Target, a PIN domain-containing protein from unclassified Betaproteobacteria: MPPALVLDCSVALAWYLEGESTDFTDSLLHAIPRLEIWVPTIWVLEFSNALFAAERRRRISAAERAQIVGQASLHSLNVDPHVMSLRQADEMSGQHNLTPYDAAYFELAQRRRLPLATLDAALVKAARAAKLPLLTDSSLFPEK

Starting binder, a 68-residue minibinder: SALEIEKKEKEVELYDYGAEVRKLKKEMREAGGVNDEDYQRQIDALNAIMATLEAEMRALQVQIDAAQ

In silico complex, binder last:
Amino acid sequence: MPPALVLDCSVALAWYLEGESTDFTDSLLHAIPRLEIWVPTIWVLEFSNALFAAERRRRISAAERAQIVGQASLHSLNVDPHVMSLRQADEMSGQHNLTPYDAAYFELAQRRRLPLATLDAALVKAARAAKLPLLTDSSLFPEK
Amino acid sequence: SALEIEKKEKEVELYDYGAEVRKLKKEMREAGGVNDEDYQRQIDALNAIMATLEAEMRALQVQIDAAQ
């Protein structure tokens, strides 16, 4: 079985938006053929919203946004169909000091027992406190 | 699943070409208009390669779906 992980939207955006890539995000990108990648249902909305925000700030043109959408639509992602109840979202967010959007990634990683790949400081903090495995800059894949 | 691995390998290639395009765009802006035609020619060549990869990945996805 290939290793699996939960991918935070911020890491995927770093592949497309200038100035956001790191050694970690580049290493993860090159490991894709050897990984199963899981995302919550909200991933699509977060990714799309971030691209429109980048266009509004003139970081990308409308043509560049369409190109990124076309490329990102080809990702081999497993979308987990679970939708948190309102109570679950409230409890997860409060318990871990996360936005409900971040809580969706945390819940998925916890439920599937998968490591979390994220650049988000709040997710990193919550994962460490709960002993949820993280992929960080020091967690390079063996094939690199 | 061999098809899936092949598609994922093309995902990496696509990202690598995309990264080079972003690097060239940054260099072109920092050069302040010097050699714009040469930068744009290189960017256009990479975008053409990327368009071919995207088409190959879509074709692979059709094959993957048909094998279900």

The site on the target is mostly helical. Leu29, His30, Ile32 and Pro33 form one stretch, followed by Leu35 and Glu36 in a strand. Gln71, Leu74, His75 and Ser76 form another, and Trp15, Tyr16 and Glu18 complete the main surface. The binder lays its first helix across these residues, with a little help from its second. All structures and binding outcomes here are computed predictions, with no measurement behind them. Each design is built on and compared with the best so far, which I call the parent sequence.

The first design swaps binder Glu11 to Phe. The glutamate, on the first helix, rests against target His75 and hydrogen-bonds to the backbone and side chain of Ser76. Predicted affinity rises sharply, and this becomes the parent sequence. Phe11 gives up those bonds to sit among target Ile32, Leu74 and His75, while binder Lys8 gains a salt bridge to target Glu36. This largely nonpolar patch probably suits an aromatic ring much better than a carboxylate, which is costly to strip of water.

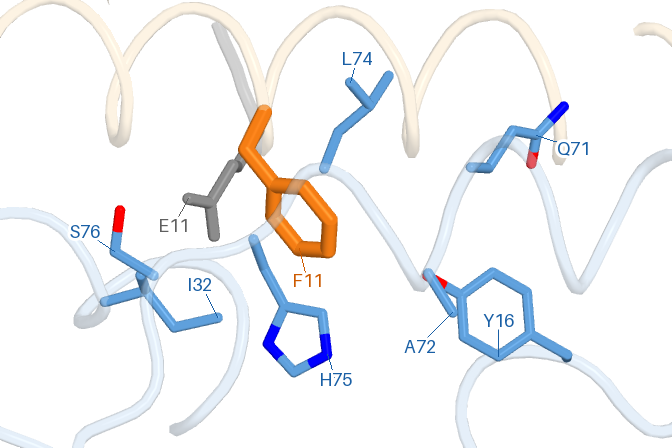
Binder Glu11 to Phe, with the old side chain gray, the new one orange, and target residues including Ile32, Leu74, His75 and Ser76 blue. In every panel, a dashed line is a polar contact in that particular model; a bond that most other predictions lack is treated as absent in the text.

Next, binder Lys7 goes to Glu and Met57 to Asn. Both old residues meet target Leu74, the lysine through a hydrogen bond to its backbone and the methionine by packing from the second helix. The pair is disfavored by the calculation and dropped. Glu7 only grazes target Leu74 and Ser76, and Asn57 hardly reaches Leu74. A looser hold on that leucine is the likely cost, though either swap could be responsible.

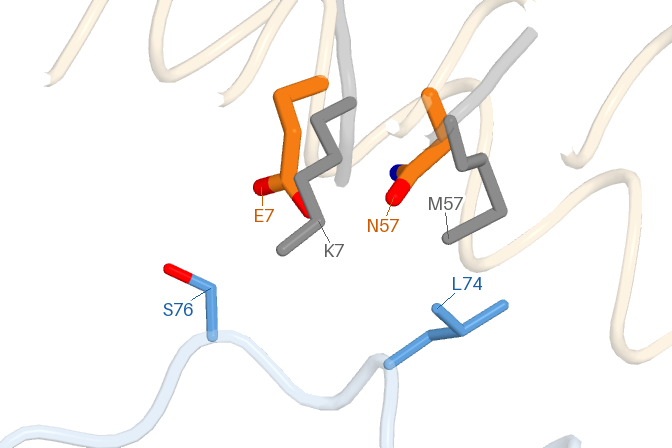
Binder Lys7 to Glu and Met57 to Asn, beside target Leu74 and Ser76.

Another design swaps binder Glu9 to Gln and Lys26 to Arg, where the originals lie against target Pro33 and Glu18, respectively. This is predicted to be neutral, so the parent sequence stays. Both contacts persist, and Arg26 adds a salt bridge to target Glu18. An ion pair at the edge of a site may gain little over contact with water.

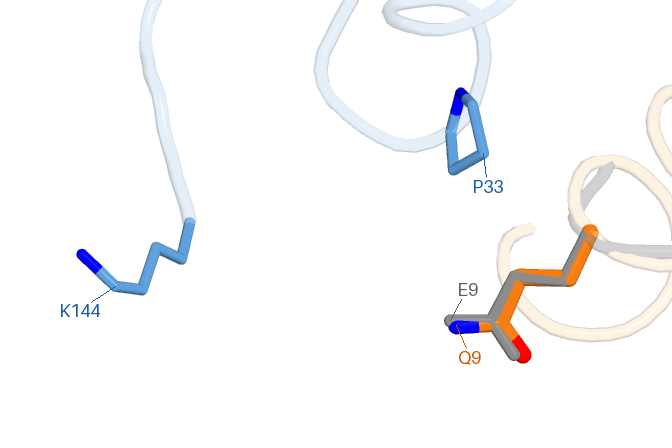
Binder Glu9 to Gln, with target Pro33 and Lys144.

Binder Glu9 to Ile is then paired with Glu54 to Gln. Glu9 touches target Pro33, and Glu54, on the second helix, leans on target Leu74. Predicted affinity is essentially unchanged, and neither swap is kept. Each new side chain retains the same partner, suggesting that neither contact needs a negative charge.

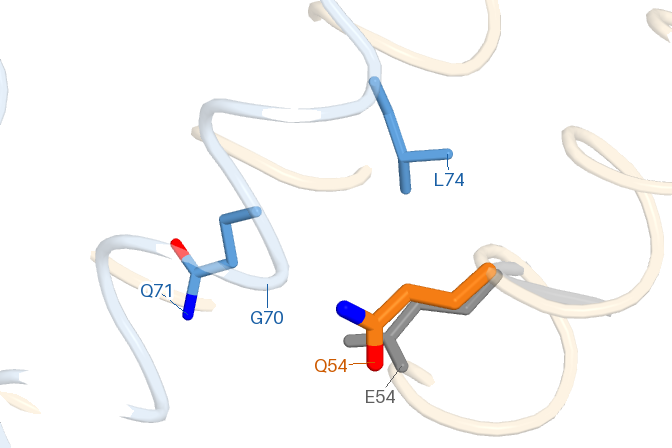
Binder Glu54 to Gln, near target Gly70, Gln71 and Leu74.

The next swaps are binder Lys7 to Leu and Phe11 to Thr. In the parent sequence, Lys7 bonds to the backbone of target Leu74, and Phe11 contacts target Ile32, Leu74 and His75. The design is less likely to bind, by the model, and is set aside. Leu7 merely brushes target Leu74, and Thr11 keeps only His75. Both the lost hydrogen bond and the smaller side chain at 11 plausibly contribute.

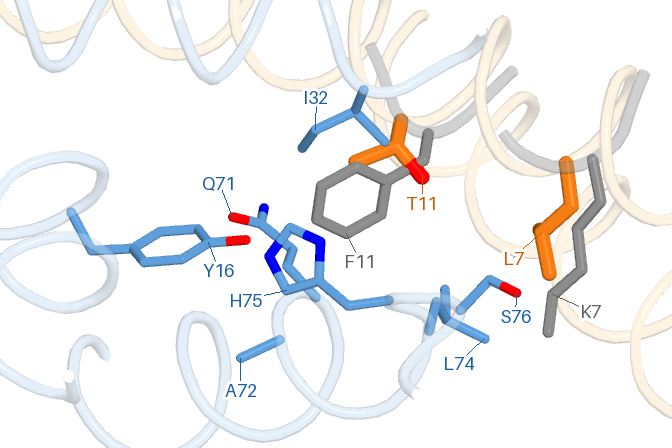
Binder Phe11 to Thr and Lys7 to Leu, with target Ile32, Leu74, His75 and Ser76.

Farther along the first helix, binder Asp16 goes to Ala and Arg22 to Tyr. The aspartate hydrogen-bonds to target His30, while the arginine only skims target Trp15, Tyr16 and Gln71. The combination is predicted to be strongly deleterious and is discarded. Ala16 has no lasting partner, Tyr22 packs against and hydrogen-bonds to target Glu18, and binder Lys8 loses its salt bridge. The new contacts apparently fail to cover the losses, but the two swaps cannot be separated.

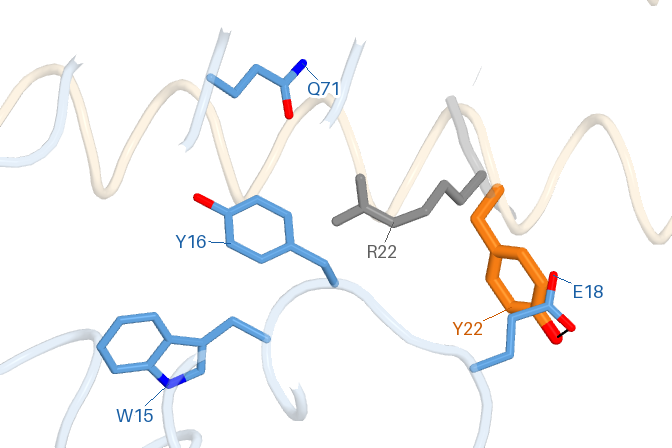
Binder Arg22 to Tyr, among target Trp15, Tyr16, Glu18 and Gln71.

Now take binder Lys7 to Tyr with Tyr15 to Ile. Lys7 bonds to the backbone of target Leu74, and Tyr15 lies against target Trp15 and Leu29 while bonding to the tryptophan's backbone. Together the swaps are predicted to boost binding, and both enter the parent sequence. Tyr7 keeps the backbone bond and adds packing against target Ser76, while Ile15 settles against target Tyr16 and Leu29. Binder Val12 also reaches target Ile32, and binder Arg22 bonds to the backbone of target Tyr16. The helix may fit more closely overall, though neither swap can take the credit alone.

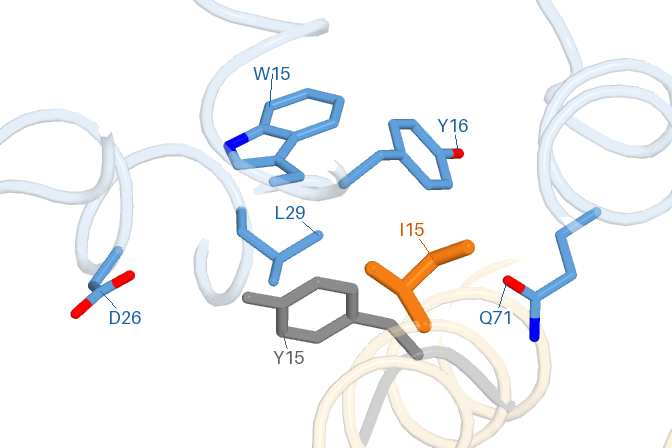
Binder Tyr15 to Ile, with target Trp15, Tyr16 and Leu29.

A single swap follows, binder Leu14 to Ala, at a side chain that rests on target Gln71. Predicted affinity falls, so the leucine stays. Ala14 makes a backbone hydrogen bond with target Gln71, and binder Ile15 picks up target Trp15. A methyl group probably covers too little surface to replace the leucine.

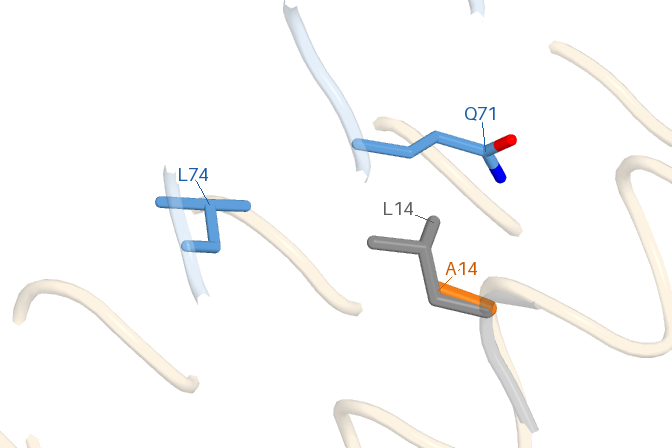
Binder Leu14 to Ala, next to target Gln71 and Leu74.

Binder Gly18 to Met comes with Lys25 to Met. The glycine is only just in contact with target Gln71, as is the lysine with target Glu64. The calculation disfavors this design, and it is dropped. Met18 spreads over target Gln67, Ile68 and Gln71, and Met25 meets target Glu64, but binder Lys8 loses its salt bridge. Extra contact may be unhelpful when it covers mostly polar groups with nonpolar side chains.

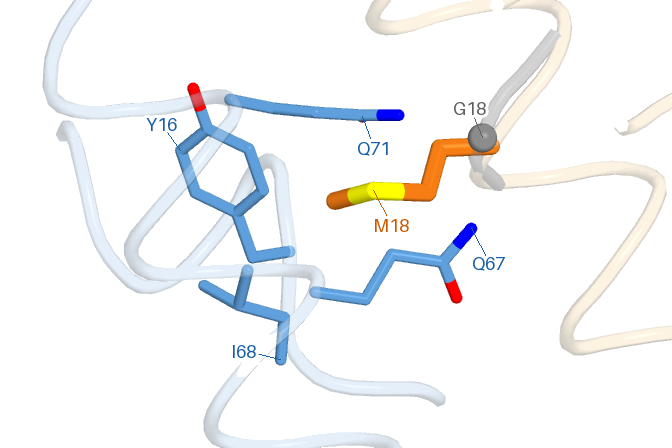
Binder Gly18 to Met, with target Tyr16, Gln67, Ile68 and Gln71.

The following design swaps binder Lys8 to Arg and Phe11 to Tyr. Lys8 lies along target Ile32 and Pro33, bonds to the Leu35 backbone and pairs with Glu36. Phe11 occupies the target patch of Ile32, Leu74 and His75. Predicted affinity falls steeply, and the parent sequence stands. Arg8 keeps the polar contacts and adds a bond to the target Pro33 backbone, while Tyr11 hydrogen-bonds to target Tyr16 and His75. Both lose target Ile32, however, which suggests that this nonpolar packing is worth more than the added bonds.

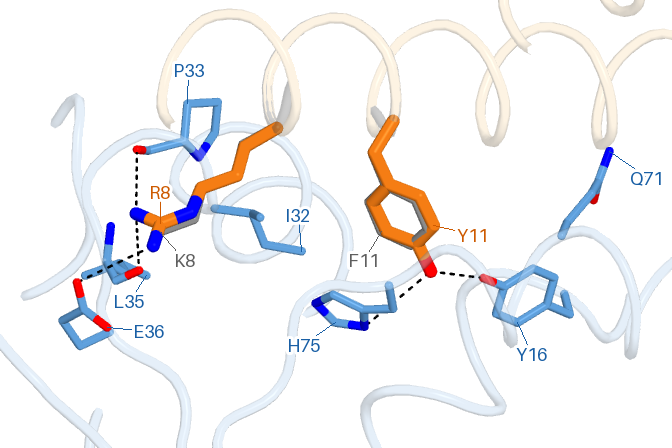
Binder Phe11 to Tyr and Lys8 to Arg, with target Tyr16, Ile32, Pro33, Glu36 and His75.

Binder Tyr7 to Ile is combined with Glu54 to Gln. The tyrosine bonds to the target Leu74 backbone and touches Ser76, while the glutamate leans on Leu74. This is predicted to diminish binding and is not kept. Ile7 finds no stable contact, whereas Gln54 stays on target Leu74. Since Glu54 to Gln also appears in a neutral design, losing the tyrosine is the likelier cause.

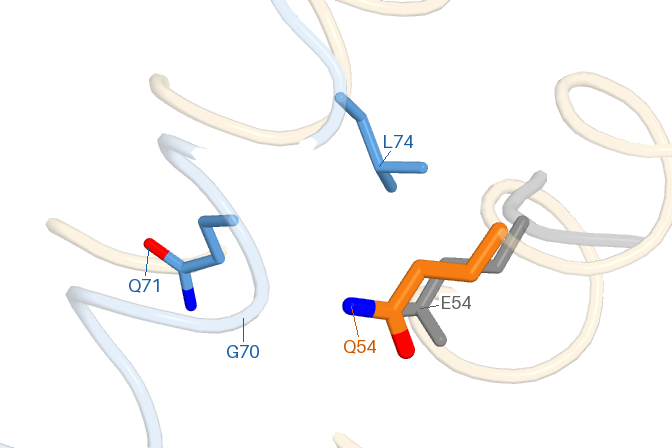
Binder Glu54 to Gln, alongside target Gly70, Gln71 and Leu74.

Next come binder Phe11 to Asp and Met57 to Pro. Both old side chains touch target Leu74, and the ring also meets Ile32 and His75. The design is far less likely to bind, by the model, and is discarded. It cannot be placed reliably on the target, so there are no new contacts to read. On general grounds, a charge on a nonpolar patch and a proline inside a helix could each do harm.

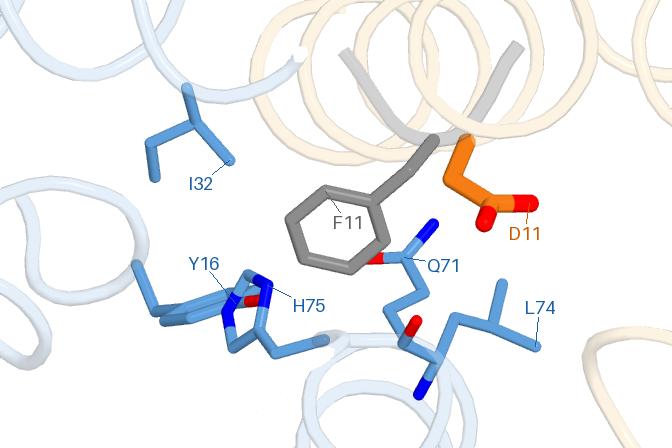
Binder Phe11 to Asp, with target Ile32, Leu74 and His75.

In another design, binder Ile5 goes to Leu and Arg22 to Glu. Ile5 grazes target Pro33, while Arg22 rests on target Tyr16 and hydrogen-bonds to its backbone and to Gln71. The pair is strongly disfavored by the calculation and left behind. No trustworthy binding geometry emerges. The charge reversal is the more plausible culprit, because glutamate cannot donate arginine's hydrogen bonds and may be repelled by target Glu18 and Glu64.

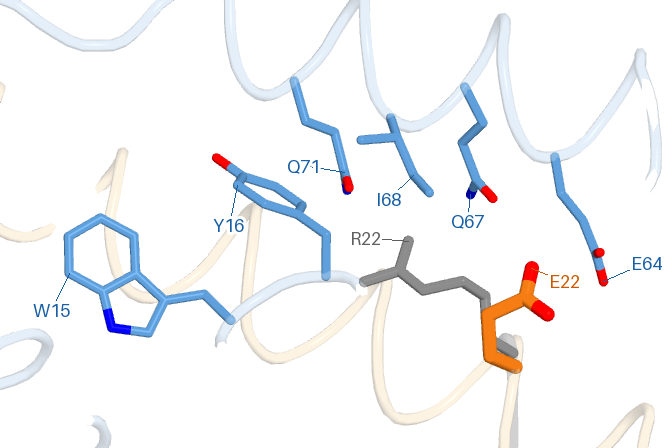
Binder Arg22 to Glu, overlaid on the parent sequence's pose, with target Trp15, Tyr16, Glu64 and Gln71.

Binder Gly18 to Ala is paired with Arg58 to His. The glycine lightly touches target Gln71, and the arginine, on the second helix, has no regular target partner. The design is predicted to be beneficial and becomes the parent sequence. Ala18 still only brushes target Gln71, His58 stays clear of the target, and binder Leu14 loses its packing on Gln71, so the contacts do not explain the gain. Alanine may stabilize the helix without methionine's bulk, but its effect is not isolated.

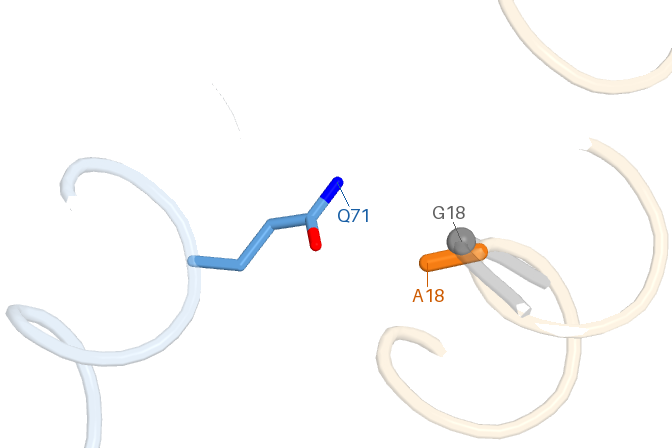
Binder Gly18 to Ala, opposite target Gln71.

The next design swaps binder Ile5 to Val and Asp16 to Leu. Ile5 skims target Pro33, and Asp16 both packs against and hydrogen-bonds to target His30. Predicted affinity holds about level, leaving the parent sequence in place. Val5 remains marginal, Leu16 lies against target Leu29 and His30, and binder Arg29 gains a salt bridge to target Glu64. The new contacts may offset the lost hydrogen bond.

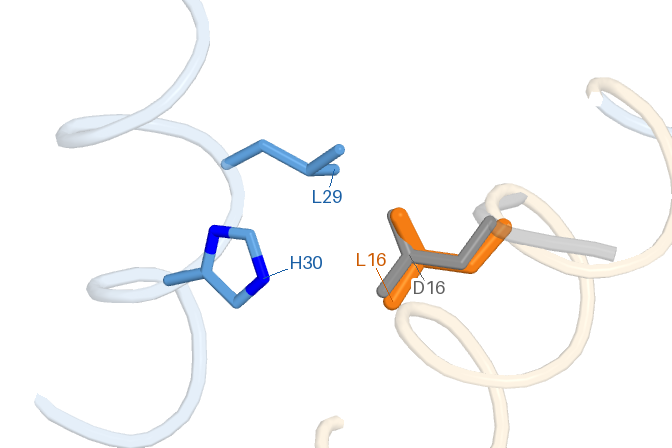
Binder Asp16 to Leu, with target Leu29 and His30.

Binder Val12 to Ile comes with Leu14 to Tyr. The valine nestles among target Leu29, His30, Ile32 and Pro33, while the leucine now only grazes target Leu74. These swaps are predicted to diminish binding greatly, and neither is kept. Ile12 retains the same partners and Tyr14 lies against target Gln71 and Leu74, but binder Lys8 loses its salt bridge. Added bulk at either position may nudge the helix out of its preferred fit.

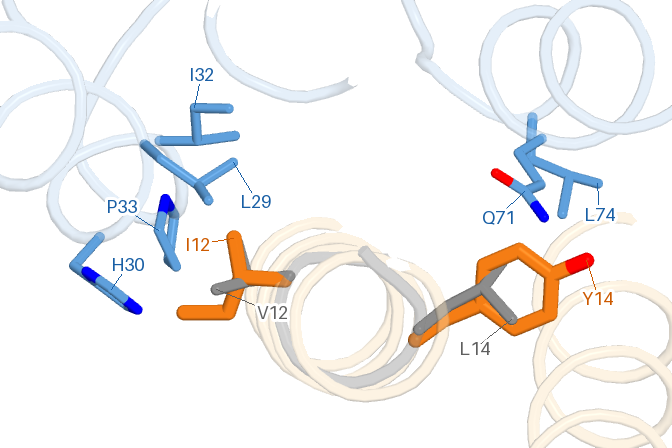
Binder Val12 to Ile and Leu14 to Tyr, with target Leu29, His30, Ile32, Pro33, Gln71 and Leu74.

Another design swaps binder Glu9 to Leu and Phe11 to Met. Glu9 touches target Pro33, and Phe11 sits among target Ile32, Leu74 and His75. The result is predicted to be deleterious, so the parent sequence is retained. Leu9 stays on target Pro33, but both Met11 and binder Val12 lose target Ile32, and binder Lys8 loses its salt bridge. Other swaps at 9 appear in neutral designs, so the flexible methionine is probably a poor substitute for the ring.

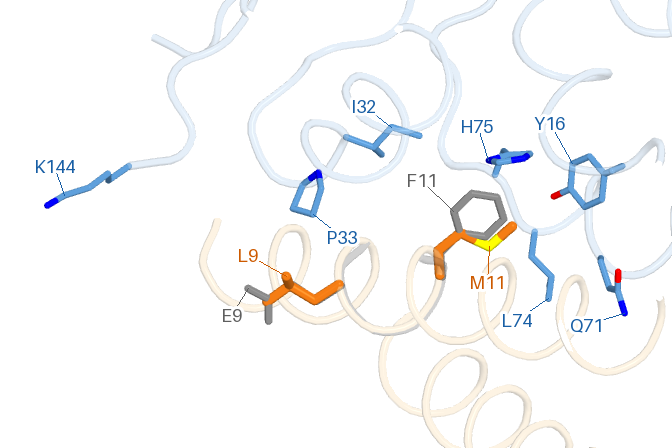
Binder Phe11 to Met and Glu9 to Leu, with target Ile32, Pro33, Leu74 and His75.

The best design overall carries Lys7 to Tyr, Glu11 to Phe, Tyr15 to Ile, Gly18 to Ala and Arg58 to His. The calculation favors it far above the starting binder and predicts its interface with confidence.

Final binder: SALEIEYKEKFVELIDYAAEVRKLKKEMREAGGVNDEDYQRQIDALNAIMATLEAEMHALQVQIDAAQ

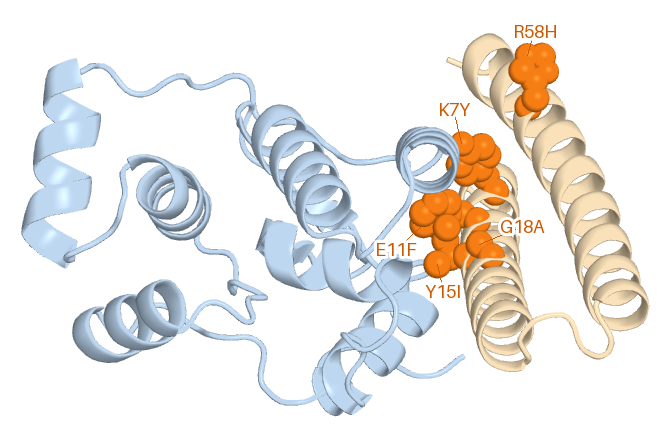
The whole final complex, with the target pale blue, the binder pale orange and the side chains that differ from the start as orange spheres.

Against this target, the predictions favor a first helix with a closely fitted nonpolar center and polar anchors on either side. The clearest preference is Phe at binder position 11, against target Ile32, Leu74 and His75. Designs with Glu, Asp, Thr, Met or even Tyr there all fare worse, although only the comparison with Glu is isolated. Binder Val12 and Ile15 extend that center toward target Leu29. The favored anchors are binder Tyr7 on the target Leu74 backbone, Lys8 on target Leu35 and Glu36, and Arg22 on the backbone of target Trp15 and Tyr16. Binder Leu14, Ala18 and Met57 appear to play supporting roles, while positions 9, 26 and 54 look tolerant of the swaps tried, and 16 accepts Asp or Leu.

The predictions argue against aliphatic or acidic residues at binder position 7, a negative charge at 11 or 22, proline in the second helix, shrinking Leu14, and extra bulk around 12, 14 and 18, with the caution that most of this evidence comes from paired swaps. They favor preserving the packing on target Ile32 and the salt bridge to target Glu36 over simply adding contacts.